# Nanobody variants against a response regulator

The target is a response regulator transcription factor from Burkholderiales.

Target sequence: MNVLIVDDNQAAADLLRELLALQDHAAHCSYTAQQAIDAAAETAFDAALVDLVLPDLPGAELARRMRDQAGNKPLLLIAISGYGADEPGGTTAPGLFDHHLQKPIDFEDLDRILAPPAAR

Starting nanobody, numbered sequentially along the chain: DVQLVESGGGLVQPGGSLRLSCAASGFDPNYYTLGWFRQAPGKEREFIGAIAWGAGTPRYAVSEKGRFTISRDNSKNTLYLQMNSLRPEDTAVYYCAAVRIIVGGSENPGNWSYWGQGTLVTVSS

The two are predicted to dock like this:
Amino acid sequence: MNVLIVDDNQAAADLLRELLALQDHAAHCSYTAQQAIDAAAETAFDAALVDLVLPDLPGAELARRMRDQAGNKPLLLIAISGYGADEPGGTTAPGLFDHHLQKPIDFEDLDRILAPPAAR
Amino acid sequence: DVQLVESGGGLVQPGGSLRLSCAASGFDPNYYTLGWFRQAPGKEREFIGAIAWGAGTPRYAVSEKGRFTISRDNSKNTLYLQMNSLRPEDTAVYYCAAVRIIVGGSENPGNWSYWGQGTLVTVSS
Repeated sequence: MNVLIVDDNQAAADLLRELLALQDHAAHCSYTAQQAIDAAAETAFDAALVDLVLPDLPGAELARRMRDQAGNKPLLLIAISGYGADEPGGTTAPGLFDHHLQKPIDFEDLDRILAPPAAR
Repeated sequence: DVQLVESGGGLVQPGGSLRLSCAASGFDPNYYTLGWFRQAPGKEREFIGAIAWGAGTPRYAVSEKGRFTISRDNSKNTLYLQMNSLRPEDTAVYYCAAVRIIVGGSENPGNWSYWGQGTLVTVSS
């Protein structure tokens, strides 16, 4: 898959890219919502991991824009929320995100979500 | 179960170097992170750095100033900590730790599942 990672924690995003590459995913890191918008304009992504808290735009708003840009094209959207049990003020829109992961992210859970359907 | 055994601690002079080893077994290399912590007397455990085993690129605590290098040897399932330019403030018990690969929160000792017994490093004249 071509995967967009949107997380302002650069070390975490870079680690995810490295781990996804081991599973044969091409991952691109964006550390702000604007970088993600720019990247999505240049590359068609199959999936995006979107941190709900970003420095310039709420992650839910970024995800809504990415859904609009994708139209009818398949796009797997995964919300990433902060530490702790509480919802971080994420999306309330039904169907906006396909999956939700809470920090700290367990990589095996993410790998399962991104696995091809026949491998599931 | 994951088993971790540190070795290589001892007495070293200020400015000296020391290499710690952590013999590890019982983990899936695709899904585990191994790392180093230390605990000085009277202080909390402090994250030094870690490697997601399959990825192999070390990552360090934000406070790390480049004197320590983490590496691993896949053929021996061994994690290393090379410590250079040692100072008396580096005196601590050094711990090897392991956890399923998590992203974010690696600096929190409470997120780590397996710990070695520790090896004492004393930096003194």

All structures and outcomes here are model predictions, not experimental measurements.

## The CDR loops and the target helices

Problem: What does I101W, in the binder's CDR3, do to binding?

Solution: It is predicted to weaken binding. Binder I101 lies against target L19 and F107 and forms a backbone hydrogen bond with F107. The variant cannot be placed reliably, perhaps because tryptophan is too bulky for this spot. The starting nanobody remains the parent sequence, the best so far and the basis for comparison.

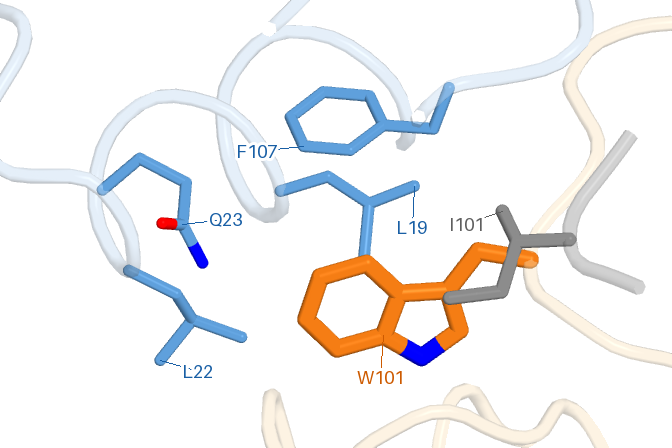
I101W with target L19, L22 and F107, showing the old side chain in gray, the new in orange and target residues in blue. Each close-up shows one of several predicted models, with close polar atoms joined by dashes; only those that persist from model to model count as bonds in the text.

Problem: How does Y31K+T57V+G105Y, with a substitution in each CDR, fare?

Solution: Predicted binding weakens. In the parent, binder Y31 touches target F107 and E108 and hydrogen-bonds to D111, while binder T57 hydrogen-bonds to target E18. Valine lacks threonine's hydroxyl, but the variant's pose is uncertain and no substitution can be singled out.

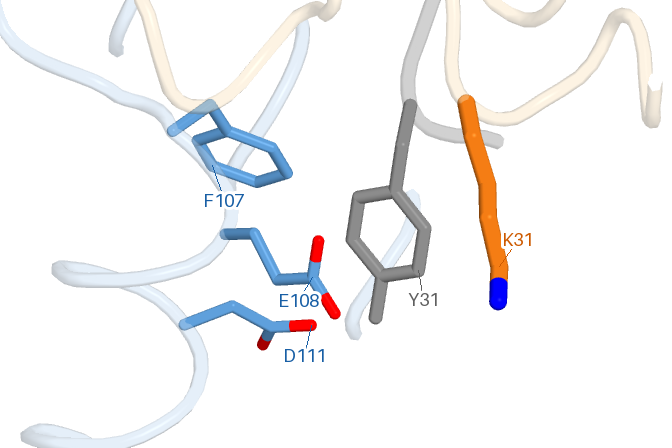
Y31K, laid onto the parent's pose, with target F107, E108 and D111.

Problem: What follows from G54L in CDR2?

Solution: The substitution is predicted to weaken binding. Binder G54 only grazes target L22, and leucine might seem a good partner for it. No dependable pose emerges, however, so contacts do not explain the loss.

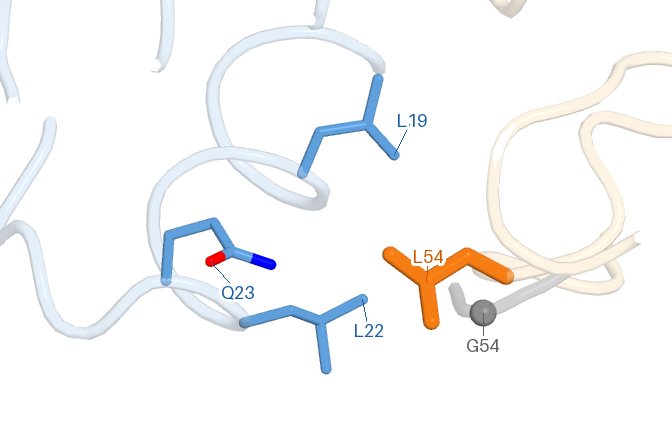
G54L with target L19, L22 and Q23.

Problem: What is the effect of G105D in CDR3?

Solution: Weaker binding is predicted. Binder G105 has no lasting target contact, and the variant's placement is unclear. The loop may need glycine's flexibility, or a negative charge may suit this acidic target poorly.

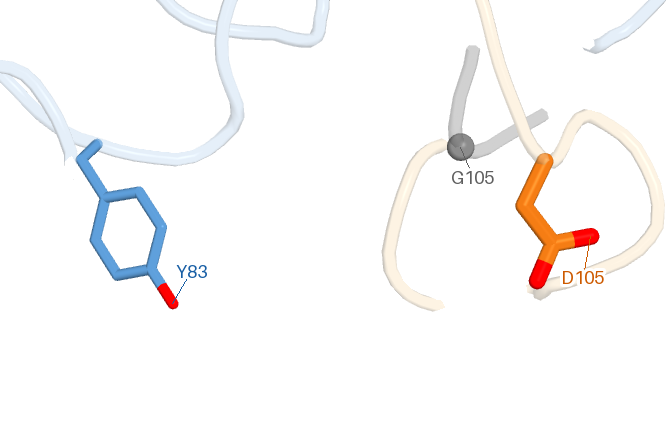
G105D with target Y83.

## CDR3 and the hydrophobic patch

Problem: How does Y31H+I101A+G104E, in CDR1 and CDR3, compare with the parent sequence?

Solution: It is predicted to weaken binding, and its pose is unresolved. Alanine removes most of the side chain that meets target L19 and F107. That is a plausible cause, although the variant also replaces binder Y31 and adds a charge near target P104.

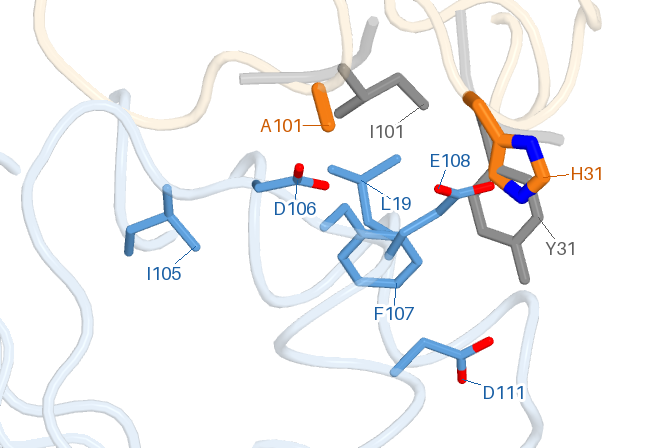
I101A and Y31H with target L19, F107, E108 and D111.

Problem: What does Y31P+V103M do in the same loops?

Solution: Binding is expected to weaken. Binder V103 nestles among target A12, L16 and I105, with a backbone hydrogen bond to I105. Methionine may fit badly there, or proline may distort CDR1; there is no trustworthy pose to decide.

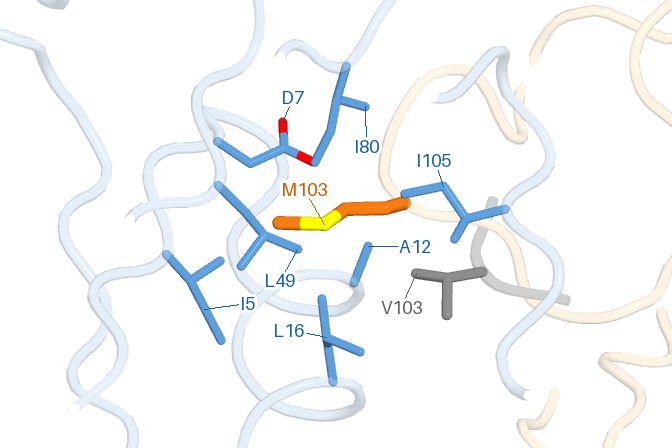
V103M with target A12, L16 and I105.

Problem: What happens with V103I alone?

Solution: This is predicted to strengthen binding. Isoleucine keeps valine's contacts and backbone hydrogen bond and also reaches target L15. Its extra carbon probably fills the hydrophobic patch better while preserving the β-branched shape. V103I enters the parent sequence.

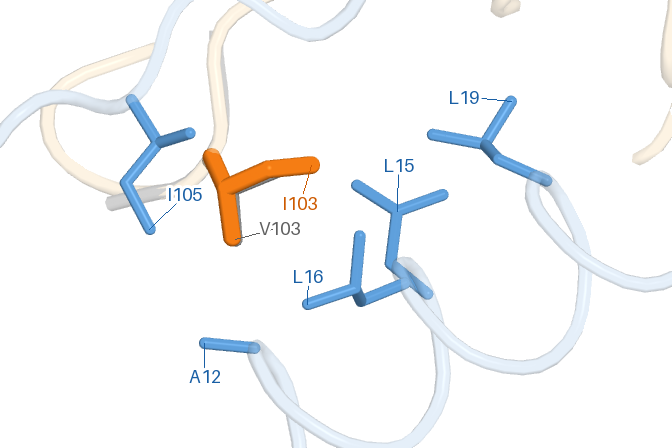
V103I with target A12, L15, L16 and I105.

## The acidic flanks and neighboring loop

Problem: How does T57V+R59S+I103V, spanning CDR2 and CDR3, fare?

Solution: Predicted binding weakens, with no reliable placement. The new side chains cannot make binder T57's hydrogen bond or R59's salt bridge, both to target E18. Returning to valine, already the poorer choice at 103, likely contributes.

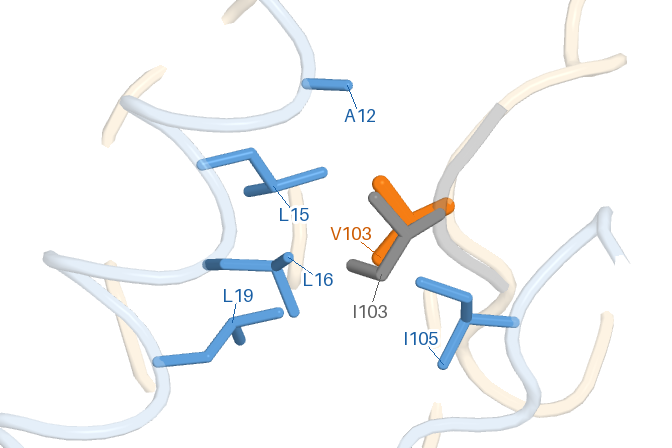
I103V with target A12, L15, L16 and I105.

Problem: What results from A52F+G54L+R100Y, also in CDR2 and CDR3?

Solution: The combination is predicted to weaken binding greatly. Binder R100 forms salt bridges with target D106 and E108, which tyrosine cannot replace. The other substitutions add bulk near target L19 and L22, and G54L is already unfavorable alone. With the pose undetermined, their shares remain unknown.

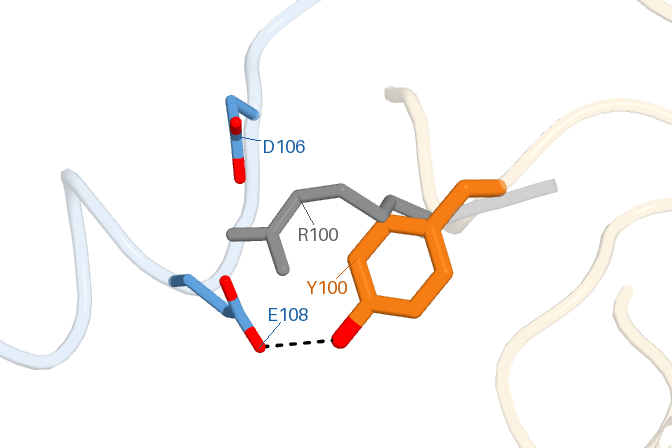
R100Y with target D106 and E108.

Problem: What does Y31N in CDR1 change?

Solution: Predicted binding is about the same, and the parent sequence stays. Asparagine gives up tyrosine's contacts with target F107, E108 and D111 and makes no steady ones itself. Those contacts apparently contribute little overall.

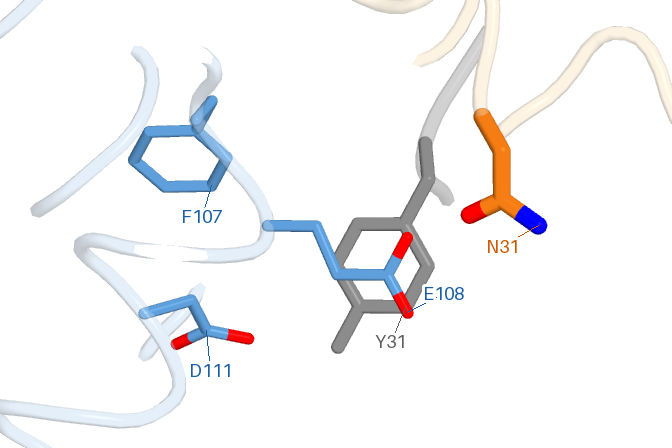
Y31N with target F107, E108 and D111.

Problem: What is the effect of I102F+G104R in CDR3?

Solution: Much weaker binding is predicted. Binder I102 rests on target P104, which binder G104 just brushes. The variant has no convincing pose; larger side chains on either side of binder I103 may disturb its backbone pairing with target I105.

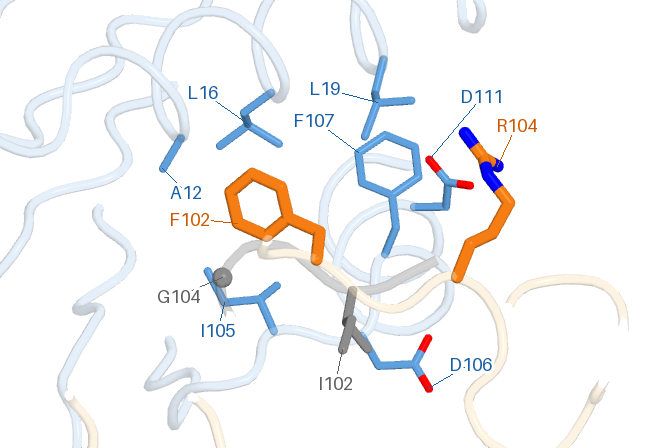
I102F and G104R with target A12, L16, I105 and F107.

Problem: How does Y31K behave on its own?

Solution: It is predicted to strengthen binding. Lysine trades tyrosine's packing and hydrogen bond for a salt bridge with target E108. Since asparagine makes little difference here, the positive charge probably supplies the gain. The earlier loss with Y31K+T57V+G105Y may therefore stem from the other substitutions. Y31K is carried forward.

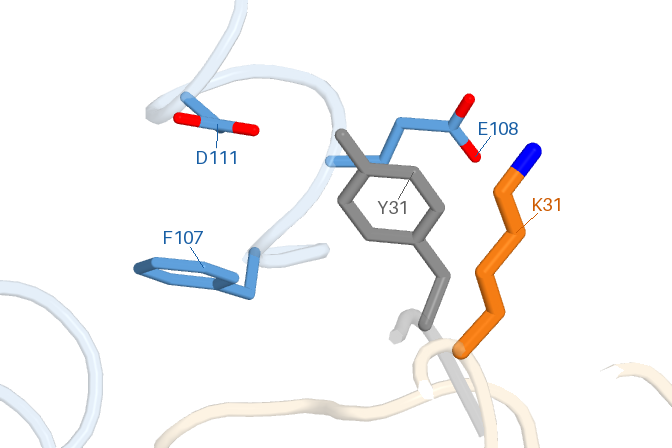
Y31K with target F107, E108 and D111.

## CDR2 and the edges of the site

Problem: What does A55L+S106M, in CDR2 and CDR3, do?

Solution: Predicted binding strengthens, and this variant becomes the parent sequence. Binder L55 keeps alanine's contact with target E18 and extends to L22, while binder M106 only skims target L15. Elsewhere, binder I103 exchanges target L15 for L19 and F107, and binder T57 loses its hydrogen bond. Leucine meeting leucine is a plausible benefit, but neither substitution is isolated.

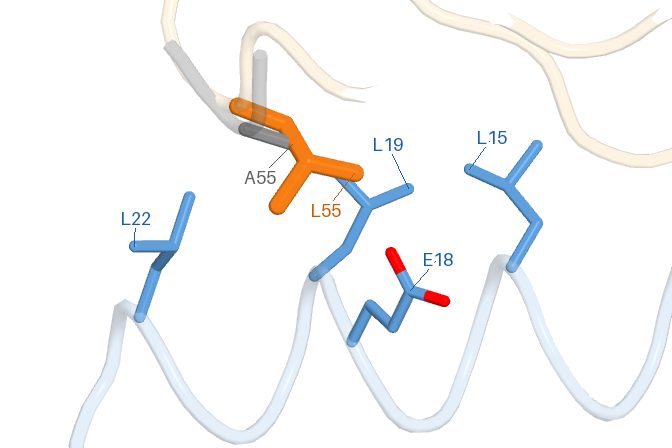
A55L with target E18, L19 and L22.

Problem: How does L55F+I103V+G104L fare in those loops?

Solution: It is predicted to weaken binding sharply and yields no settled pose. It shortens the well-packed binder I103, puts a ring beside target E18 and L22, and replaces a CDR3 glycine. Each variant replacing binder G104 loses ground, though always alongside other substitutions.

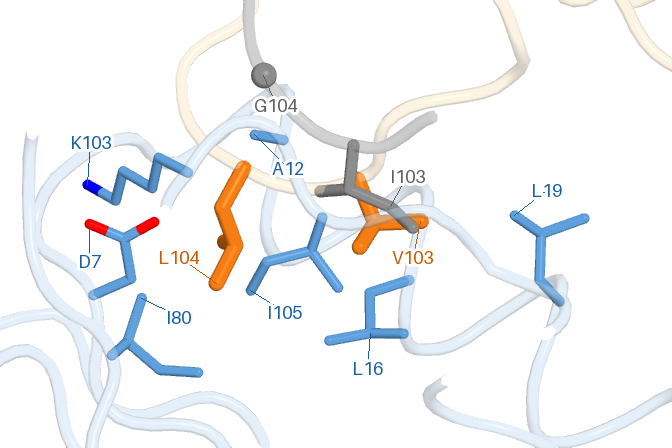
I103V and G104L with target A12, L16, L19 and I105.

Problem: What follows from N30S+T33Q+R59Y in CDR1 and CDR2?

Solution: Binding is expected to weaken. Binder Y59 retains contact with target L15 but loses arginine's contact with D14 and salt bridge with E18. Binder S30 makes no stable contact, and Q33 scarcely reaches target L15. Binder I103 also shifts from target L19 and F107 to L15. The lost salt bridge could matter in this context, but its effect is not isolated.

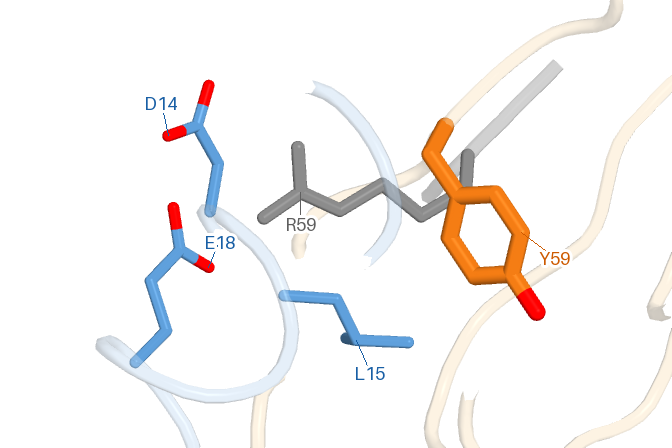
R59Y with target D14, L15 and E18.

Problem: What does N111V in CDR3 change?

Solution: The substitution is predicted to weaken binding. Valine sits against target P104, which asparagine only brushes, so the contacts do not account for the result.

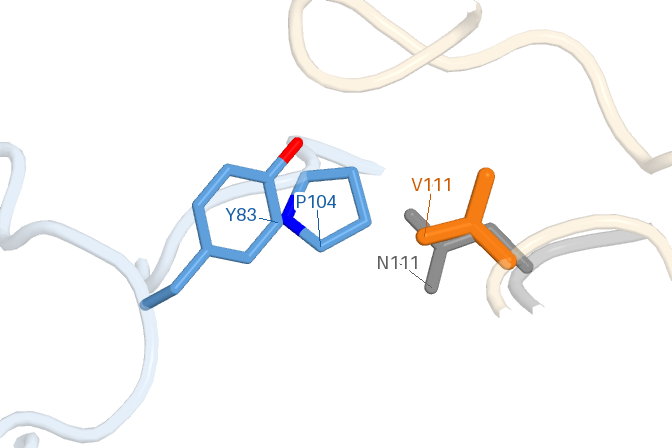
N111V with target Y83 and P104.

Problem: How does L55Y in CDR2 compare with the parent sequence?

Solution: Weaker binding is predicted. Tyrosine keeps target L22 but exchanges E18 for L19. Binder I102 loses target I105, and binder I103 trades target L19 for L15. The larger ring may alter how CDR3 sits.

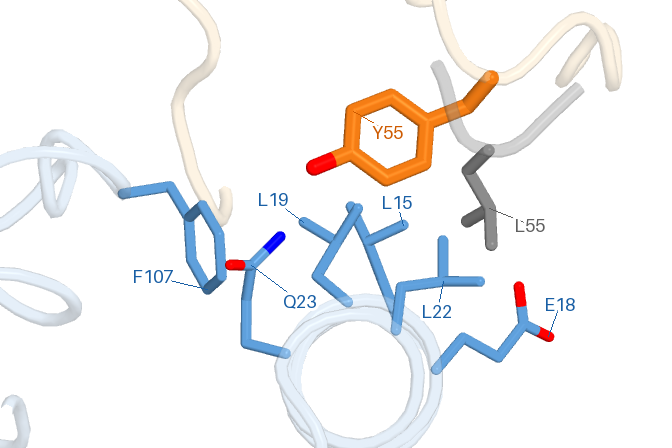
L55Y with target E18, L19 and L22.

Problem: What results from G54I+R59Y+M106S in CDR2 and CDR3?

Solution: Together they are predicted to strengthen binding, and all are kept. Binder I54 packs against target L22, Y59 holds target L15 without arginine's salt bridge, and S106 has no steady contact. Binder K31 gains packing with target E108, and binder N111 with target P104, while binder I103 moves from target L19 and F107 to L15.

Covering L22 may help, but G54L is unfavorable in an earlier parent, so side-chain shape or context would have to matter. R59Y appears in both a gain and a loss, leaving its own effect open.

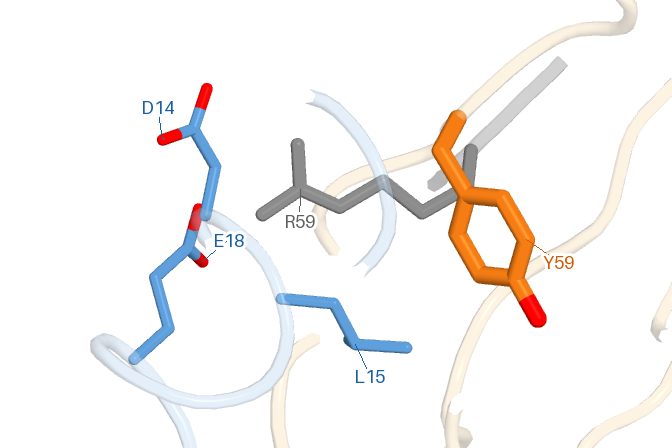
R59Y with target D14, L15 and E18.

## The whole interface

The best variant carries Y31K+G54I+A55L+R59Y+V103I. Its interface is modelled with confidence, and it is predicted to bind far more strongly than the starting nanobody.

Its sequence: DVQLVESGGGLVQPGGSLRLSCAASGFDPNKYTLGWFRQAPGKEREFIGAIAWILGTPYYAVSEKGRFTISRDNSKNTLYLQMNSLRPEDTAVYYCAAVRIIIGGSENPGNWSYWGQGTLVTVSS

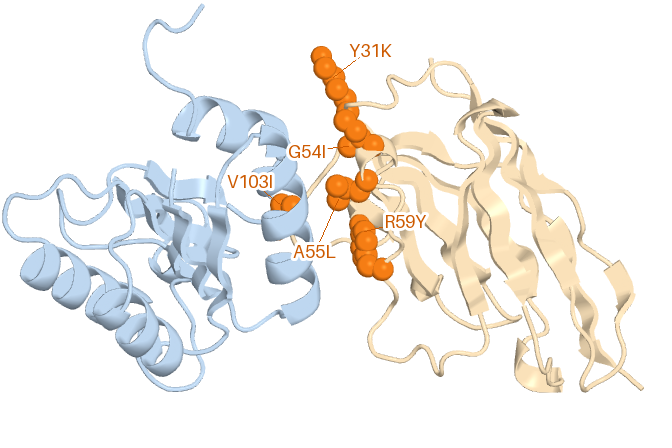
The final complex, with the target pale blue, the binder pale orange and side chains that differ from the start as orange spheres.

The predictions favor an aliphatic CDR3 core. Binder I101, I102 and I103 cover the target's hydrophobic patch, with backbone hydrogen bonds to target I105 and F107. Beside it, they favor positive side chains, with binder R100 and K31 facing the acidic flank of target D106 and E108. In CDR2, binder I54, L55 and Y59 cover target L15, L19 and L22, though these residues enter only in combinations.

The predictions disfavor tryptophan at binder 101, tyrosine at 55, aspartate at 105, valine at 111 and, in the backgrounds tried, leucine at 54. Variants replacing binder R100, I102 or G104 also fare poorly, but none isolates those positions.